An aspartate on a strand of the target sat at the heart of the site, with the starting nanobody's CDR2 loop gathered around it and a hydrophobic stretch of helix nearby. The target was the large ribosomal RNA subunit accumulation protein YceD from Vibrionaceae. All structures and binding effects described here were predicted by a model, and none was measured in a laboratory.

Target sequence: MQKVKIPRTVDPIKAAQKRLDYDGIIQVDLFKRLEETVGGVKCDADVSLSFGFDEQRLVVISGKASIEVDLQCQRCNEVFPHRCDVDFTYTPNLGKKSEDAPESYDLVDRNEYGEVDLIQLVEDEFIIGLPQVAMHDQSDCRVDSDNMVFGDIPDEVPEDKPNPFDVLKSLKR

Starting nanobody: DVQLVESGGGLVQPGGSLRLSCAASESTFSIRAMAWYRQGPGEQRELVAVISSKGRTAYADSVKGRFTISRDNAKNMVYLLMSNLRPEDTAVYYCNRLSGGPWGQGTQVTVSS

Here is the predicted structure of the unmutated complex.
């Protein structure tokens, strides 16, 4: 069972007329903006996209995508994997009719050839879908359940924690 | 006009607050996810906050709980409310589309005792 690569661009009107469905991947190295925003992008994205028309005859791009990234836990400062799952509904900007789209649709612009950049759209959704507070499960976080109670001198909050990316806070404290 | 003009920066003490504004050209604003970025001295420009065309938001870890992005599509404005400012928030702040594009002049925020 082979997954197809999601094309970078598509004519959204023709895709909707053909009722195209993609179930495929976007290669991890295409997510440059996401990579700069998180601690690392760990895998190719799994992406499902459907094109069609809604009851108002608007072109609709419906999608789901998932990817694994590294985030830094705000409680213990350790890097941990996070699965980012997004669901989204877009309508391309086709003029005044698109301005009346339902509140549940986001708008996406078209390039000079009338096409939507699907890679950019999915990457935007992953960036928007990042958690506002990055913490791993409390059971995996070593700050509260660990050894400070059992004998050693309490010390600083974990300000000098090892970080695989050498991303210590500038904690020369 | 597809220009972005940032304003509202200034000098503030640690713990203080500022509200940045971004004025955008009227024809493209309402359909785009918008973002604030910042660039500190000698650093690369980094994403700070994002807001979708319909108001969904996300924030960089370093500013979560302290910064709030909002938009007014009728006025073509994006705002960044910054609270509990720290010296490491010192940077030139820029707004832009999340997808990128030409940069404005930015607005300087300096947090210093």
């Amino acid at each position: 069972m082979q997954k197809v690569k999601i094309p970078r661009t598509v004519d959204p009107i023709k895709a909707a007329q053909k009722r195209l469905d993609y179930d495929g991947i976007i290669q991890v190295d295409l997510f440059k903006r996401l990579e700069e925003t998180v601690g690392g992008v760990k895998c190719d994205a799994d992406v499902s996209l459907s094109f069609g028309f809604d009851e108002q005859r608007l072109v609709v791009i419906s999608g789901k995508a998932s990817i694994e990234v590294d985030l830094q836990c705000q409680r213990c400062n350790e890097v941990f994997p996070h699965r980012c799952d997004v669901d989204f509904t877009y309508t391309p900007n086709l003029g005044k009719k698109s301005e009346d789209a339902p509140e549940s649709y986001d708008l996406v612009d078209r390039n000079e050839y009338g096409e939507v950049d699907l890679i950019q759209l999915v990457e935007d959704e992953f960036i928007i879908g990042l958690p506002q507070v990055a913490m791993h499960d409390q059971s995996d976080c070593r700050v509260d359940s660990d050894n400070m109670v059992f004998g050693d001198i309490p010390d600083e909050v974990p300000e000098d924690k090892p970080n695989p990316f050498d991303v210590l806070k500038s904690l020369k404290r | 006009d597809v220009q972005l003009v940032e304003s509202g920066g200034g000098l503030v003490q640690p713990g203080g607050s500022l509200r940045l504004s971004c004025a955008a050209s009227e024809s493209t604003f309402s359909i785009r996810a918008m973002a604030w970025y910042r660039q500190g001295p000698g650093e690369q420009r980094e994403l700070v906050a994002v807001i979708s065309s319909k108001g969904r938001t996300a924030y960089a870890d370093s500013v979560k709980g302290r910064f709030t992005i909002s938009r007014d599509n009728a006025k073509n404005m994006v705002y960044l409310l910054m609270s509990n400012l720290r010296p490491e928030d010192t940077a030139v702040y820029y707004c832009n589309r999340l997808s990128g594009g030409p940069w404005g002049q930015g607005t300087q925020v300096t947090v210093s005792s």

Residues are numbered sequentially along each chain, not by an antibody scheme, which makes that aspartate D106. Each variant was built from and compared with the template, the best design up to that point.

## Variant 1

The first swaps were I31R, K54R and A58N. Binder I31 had rested on target N93, L107 and D109, binder K54 on target E103, Y105 and D106, and binder A58 on target I128. The modelled interface improved, and this became the template.

In a shifted pose, all three new residues hydrogen-bonded to target backbone: R31 at A101 and P102, R54 at S104, and N58 at I128 and L130. These bonds may have helped, though no swap could be credited alone.

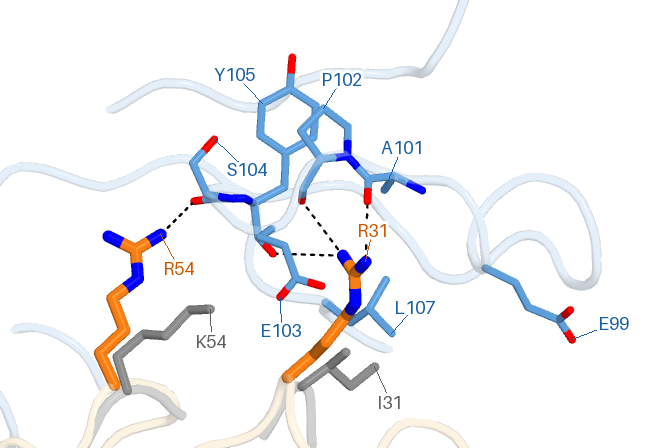
I31R and K54R near target A101, P102 and S104, with the old binder laid onto the new pose, old side chains gray, new ones orange and target residues blue. Each close-up shows one of several predicted models, with close polar atoms joined by dashes; the text counts only contacts that most of the models share.

## Variant 2

R32K changed a residue salt-bridged to target D109, and G55E one with no stable contact. The prediction was essentially unchanged, so the template stayed. Binder K32 kept the bridge and E55 found no steady partner, suggesting that either positive side chain could pair with this aspartate.

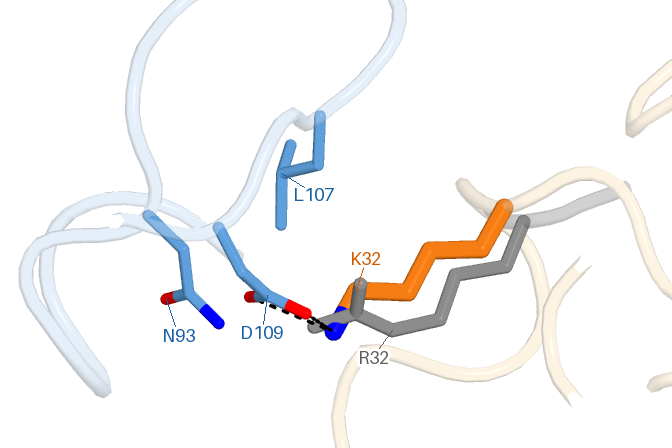
R32K beside target N93, L107 and D109.

## Variant 3

T28I replaced a threonine lying against target L107, while R54K removed the arginine bonded to target S104. The variant came out ahead in the prediction and was carried forward. The pose moved, binder K54 formed a salt bridge with target D106, and binder I28 had no steady contact. Which change mattered was unclear.

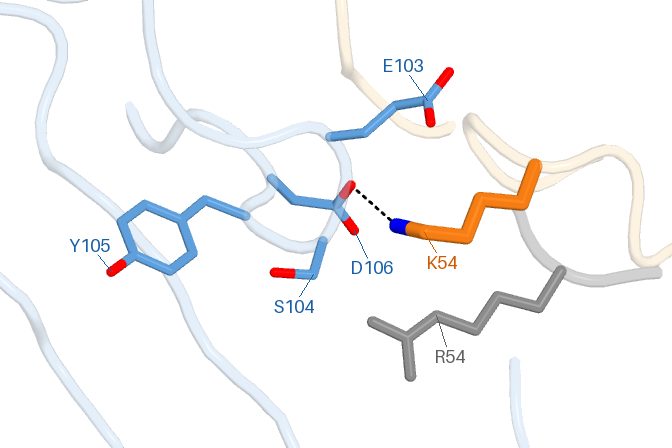
R54K beside target S104 and D106.

## Variant 4

R56K came with R97N. Binder R56 had bonded to the backbone of target I128 and L130, and binder R97 had paired with target D109. The result was a poorer predicted binder.

As the pose shifted, binder K56 kept only packing against target I128, and binder N97 merely grazed target D109. Losing arginine's branched hydrogen-bond donors, the salt bridge, or both probably explained it.

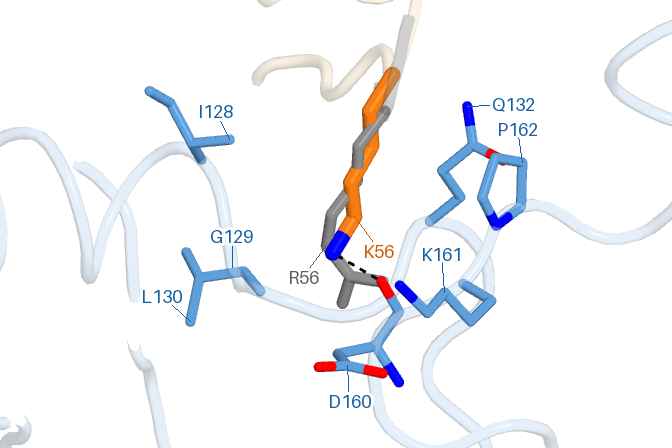
R56K beside target I128, L130 and Q132.

## Variant 5

L98F and S99L altered CDR3. Binder L98 had nestled against target D124, I127 and I128, its backbone bonded to target R33, while binder S99 had met target Q120. The modelled interface deteriorated sharply. The nanobody could not be placed reliably, perhaps because the larger side chains crowded the target helix.

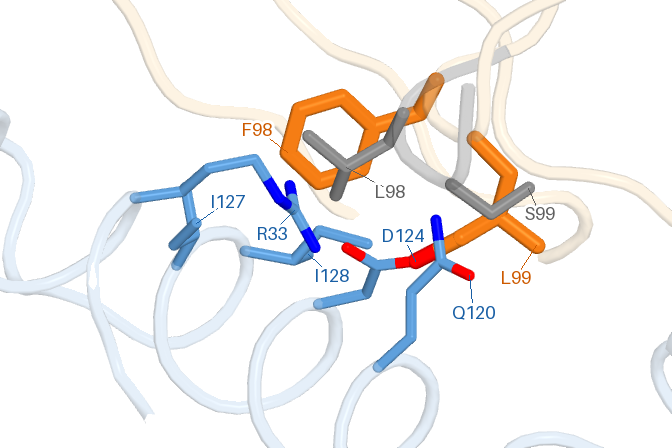
L98F and S99L with target Q120, D124, I127 and I128.

## Variant 6

R31F and R32Y put aromatic rings into CDR1. Binder R31 had bonded to target backbone at A101, P102 and L107, and binder R32 had paired with target D109. This variant was predicted to bind better and became the template.

Binder F31 lay against target N93, S98, E99, L107, V108 and D109, and binder Y32 hydrogen-bonded to D109. In the adjusted pose, binder S52 regained a bond to target D106, although binder K54 lost its salt bridge. Broad packing by a flat ring plausibly helped, but the swaps were not separated.

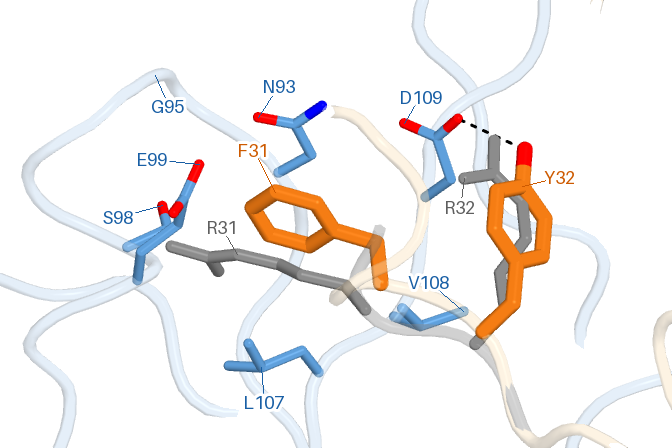
R31F and R32Y near target N93, L107 and D109, with the old binder laid onto the new pose.

## Variant 7

V50A shortened a side chain touching target I128, and S99R enlarged one touching target Q120. The variant scored far below the template and yielded no dependable pose. Lost hydrophobic packing or crowding by arginine could have been responsible.

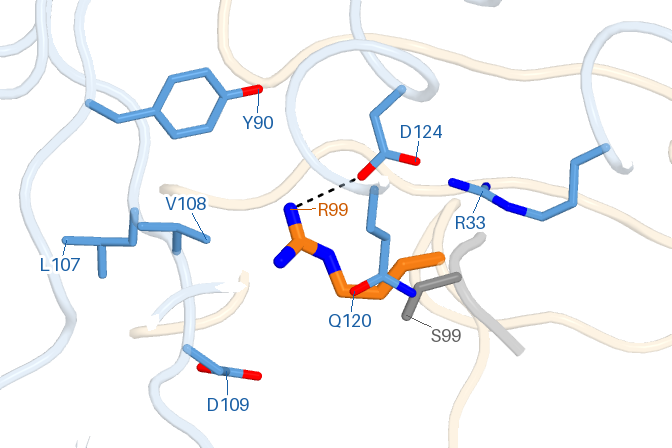
S99R with target R33, Q120 and D124.

## Variant 8

F31R, Y32R and K54R introduced arginines. The binder's rings had covered the target patch around N93 and D109, and its K54 had bonded to target A101, P102 and D106. The variant came out behind in the prediction.

Binder R31 turned to the backbone of target A101 and P102, while binder R32 and R54 paired with target D109 and D106, respectively. These salt bridges apparently did not repay the lost ring packing and serine bonds to target D106.

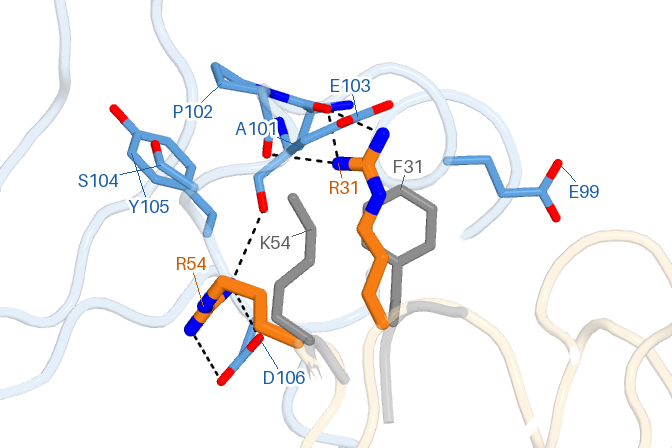
F31R and K54R near target A101, P102 and D106, with the old binder laid onto the new pose.

## Variant 9

S52D replaced a serine hydrogen-bonded to target D106, and T57K a threonine whose backbone bonded to target Q132. This was a much poorer predicted binder.

Binder K57 kept the backbone bond, but D52 lay against target I128, and binder F31 lost part of its packing. Repulsion between the new aspartate and target D106 may have displaced the nanobody.

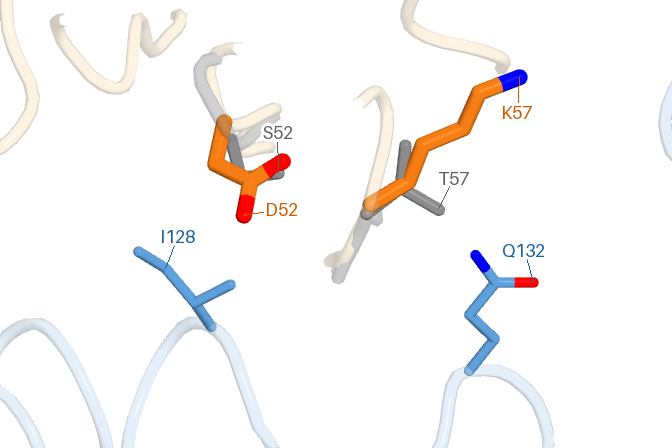
T57K and S52D near target I128 and Q132, with the old binder laid onto the new pose.

## Variant 10

S30R, F31R and S52Y came together. Binder S30 had only brushed target E99 and L107, whereas binder F31 had covered the target's N93 patch and binder S52 had bonded to target D106. The modelled interface deteriorated greatly, leaving no trustworthy pose. Removing the ring or forcing tyrosine into a serine's space were possible causes.

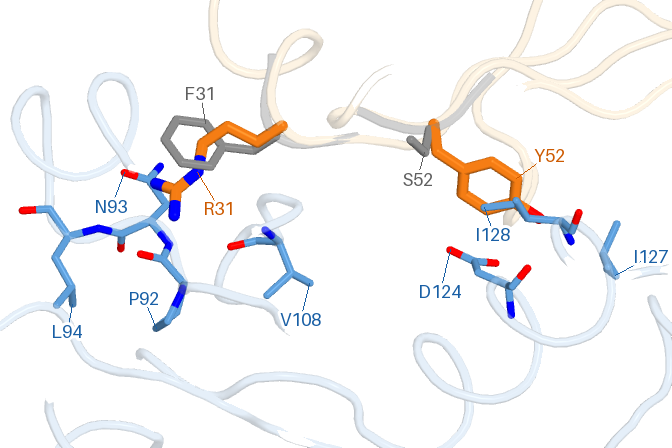
F31R and S52Y with target N93, V108 and I128, the variant laid onto the template's pose.

## Variant 11

F31R and K54R were joined by N58G. The binder's ring had covered the target's N93 patch, its lysine had met target D106, and its asparagine had bonded to target backbone at I128 and L130. The variant was predicted to bind far worse.

The new arginines found target backbone, but binder G58 hardly reached the target, and binder S52 and S53 lost hydrogen bonds. Glycine has no side chain to replace asparagine's amide, which may have deepened the loss.

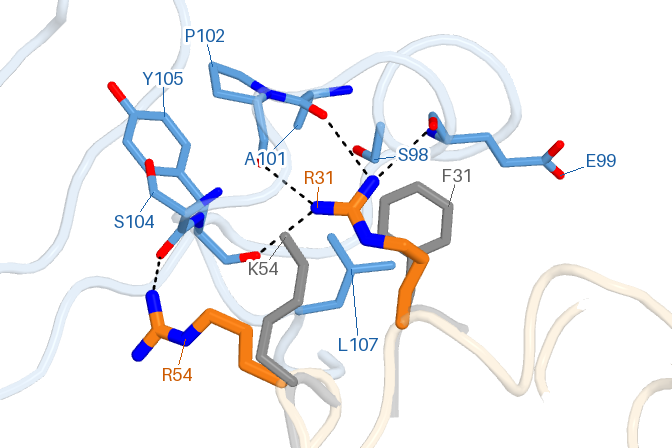
F31R and K54R near target E99, S104 and Y105, with the old binder laid onto the new pose.

## Variant 12

S52K removed a hydroxyl bonded to target D106, and L98N removed the leucine lying on target I127 and I128. The variant fell far behind in the prediction, with no reliable placement. Lysine may have been too long despite its complementary charge, or asparagine too polar for the isoleucines.

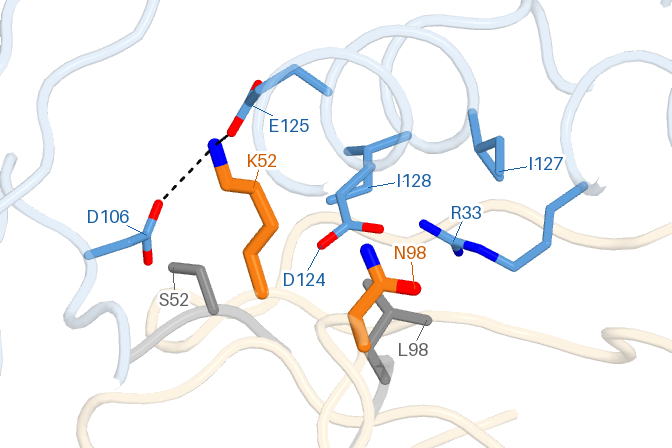
L98N and S52K with target D106, I127 and I128.

## Variant 13

The swaps were K54G, R56K and S99E. Binder K54 had bonded to target A101, P102 and D106, binder R56 had bridged target D106 and E125, and binder S99 had touched target Q120. The variant scored far below the template, and its pose was uncertain. Removing a positive charge and adding a negative one probably suited this acidic surface poorly.

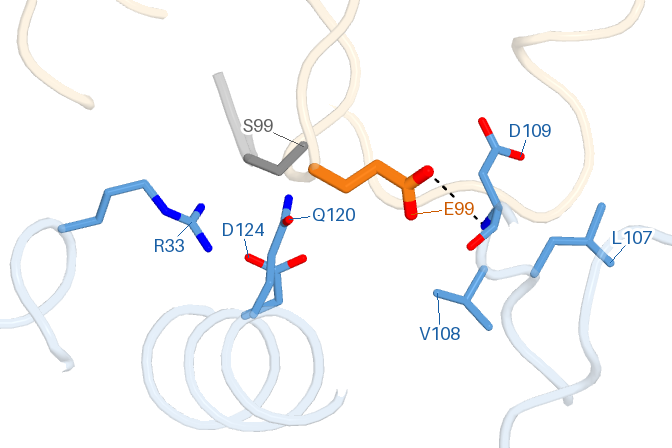
S99E with target D109, Q120 and D124.

## Variant 14

F31R and L98R put charges where the binder had packed against the target's N93 patch and its I127 and I128. The result was a far poorer predicted binder. No credible pose emerged, plausibly because both hydrophobic anchors went at once.

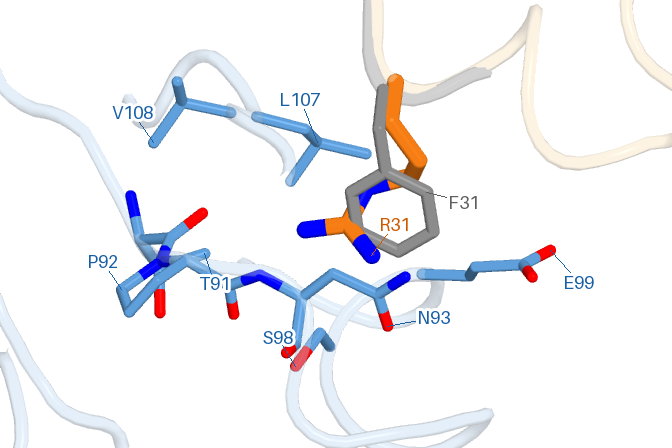
F31R with target N93, E99 and L107, the variant laid onto the template's pose.

## Variant 15

F31A trimmed the ring from the target's N93 patch, and K54R replaced the lysine lying along target D106 and L107. The modelled interface deteriorated.

Binder A31 reached only target N93 and D109, while binder R54 gained a salt bridge to target D106. Again, an added charge pair seemed not to compensate for reduced packing.

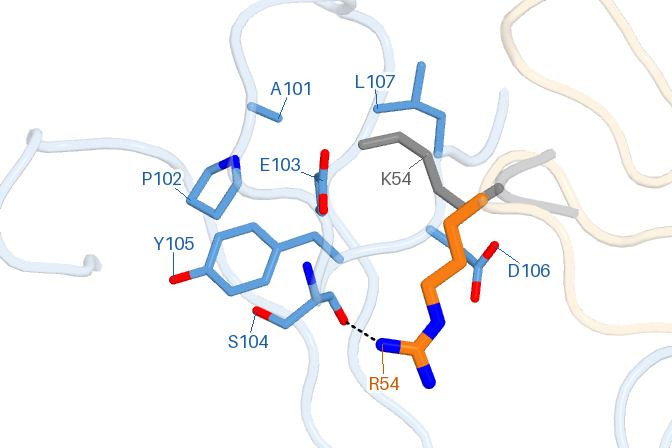
K54R beside target S104, D106 and L107.

## Variant 16

S53R replaced a serine bonded to target D106 and L107, and S99G one touching target Q120. The variant was predicted to bind much worse.

Binder R53 reached the backbone of target Y105 instead, binder G99 barely met target R33, and binder F31 lost much of its packing. The long arginine may have pushed CDR2 off the strand, though the glycine could also have contributed.

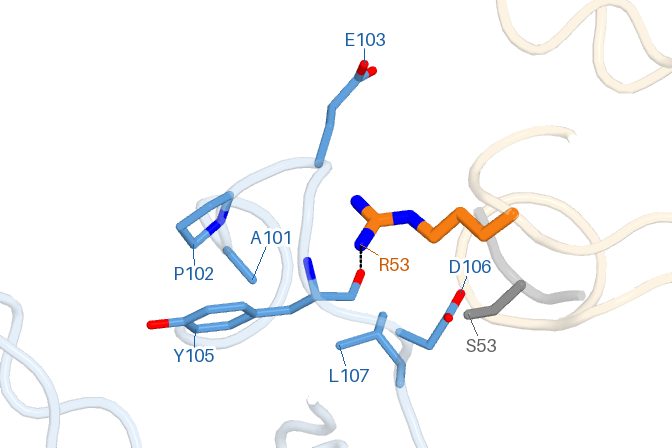
S53R beside target Y105, D106 and L107.

## Variant 17

I28L and L98I exchanged isomers. Binder I28 had skimmed target N93 and D109, and binder L98 had sat on target D124, I127 and I128. The variant came out far behind in the prediction.

Both new residues kept the same partners, although the pose shifted and binder K54 lost its bond to target P102. The contacts did not explain so large a drop.

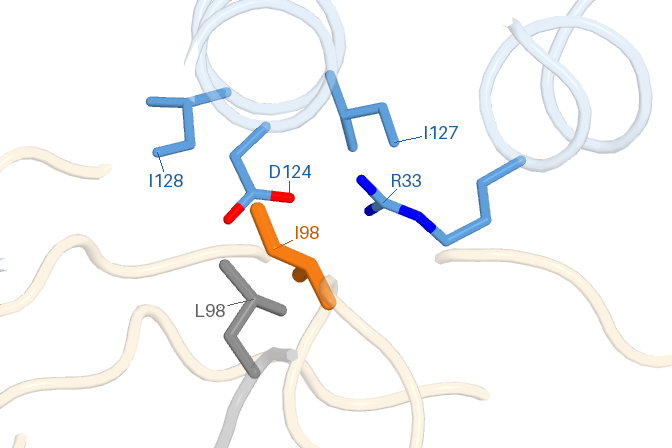
L98I beside target R33, D124, I127 and I128.

## What the predictions favored

Variant 6 was the best design overall, a far better predicted binder than the start, with a confidently modelled interface. Its net swaps were T28I, I31F, R32Y and A58N.

Final sequence: DVQLVESGGGLVQPGGSLRLSCAASESIFSFYAMAWYRQGPGEQRELVAVISSKGRTNYADSVKGRFTISRDNAKNMVYLLMSNLRPEDTAVYYCNRLSGGPWGQGTQVTVSS

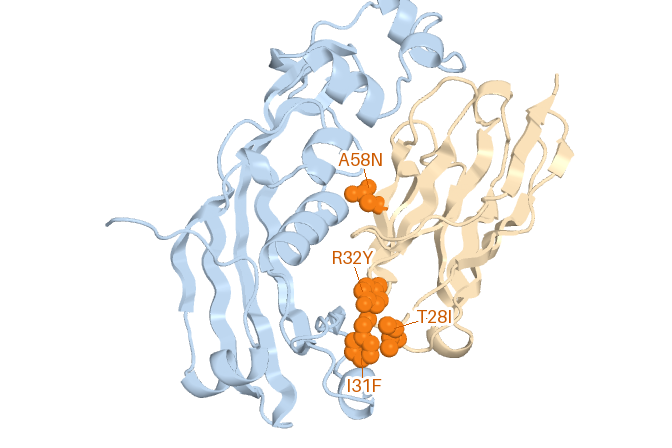
The final complex, with the target pale blue, the binder pale orange and side chains that differ from the start as orange spheres.

Because swaps always came in groups, preferences at single positions remained inferences. In CDR1, the predictions favored phenylalanine at 31, spread over the target's N93 patch, with tyrosine at 32 bonding to target D109. In CDR2, they favored small serines at 52 and 53 against target D106, accompanied by lysine at 54 and arginine at 56, with asparagine at 58 bonding to target backbone. Against the target helix, they favored hydrophobic valine at 50 and leucine at 98, with a compact serine at 99.

The predictions disfavored variants that put bulk or charge at binder positions 52, 53 or 99, replaced L98 even with its isomer, or gave up the ring at 31. Although the site was acidic, extra arginines were no substitute for close packing and well-placed hydrogen bonds.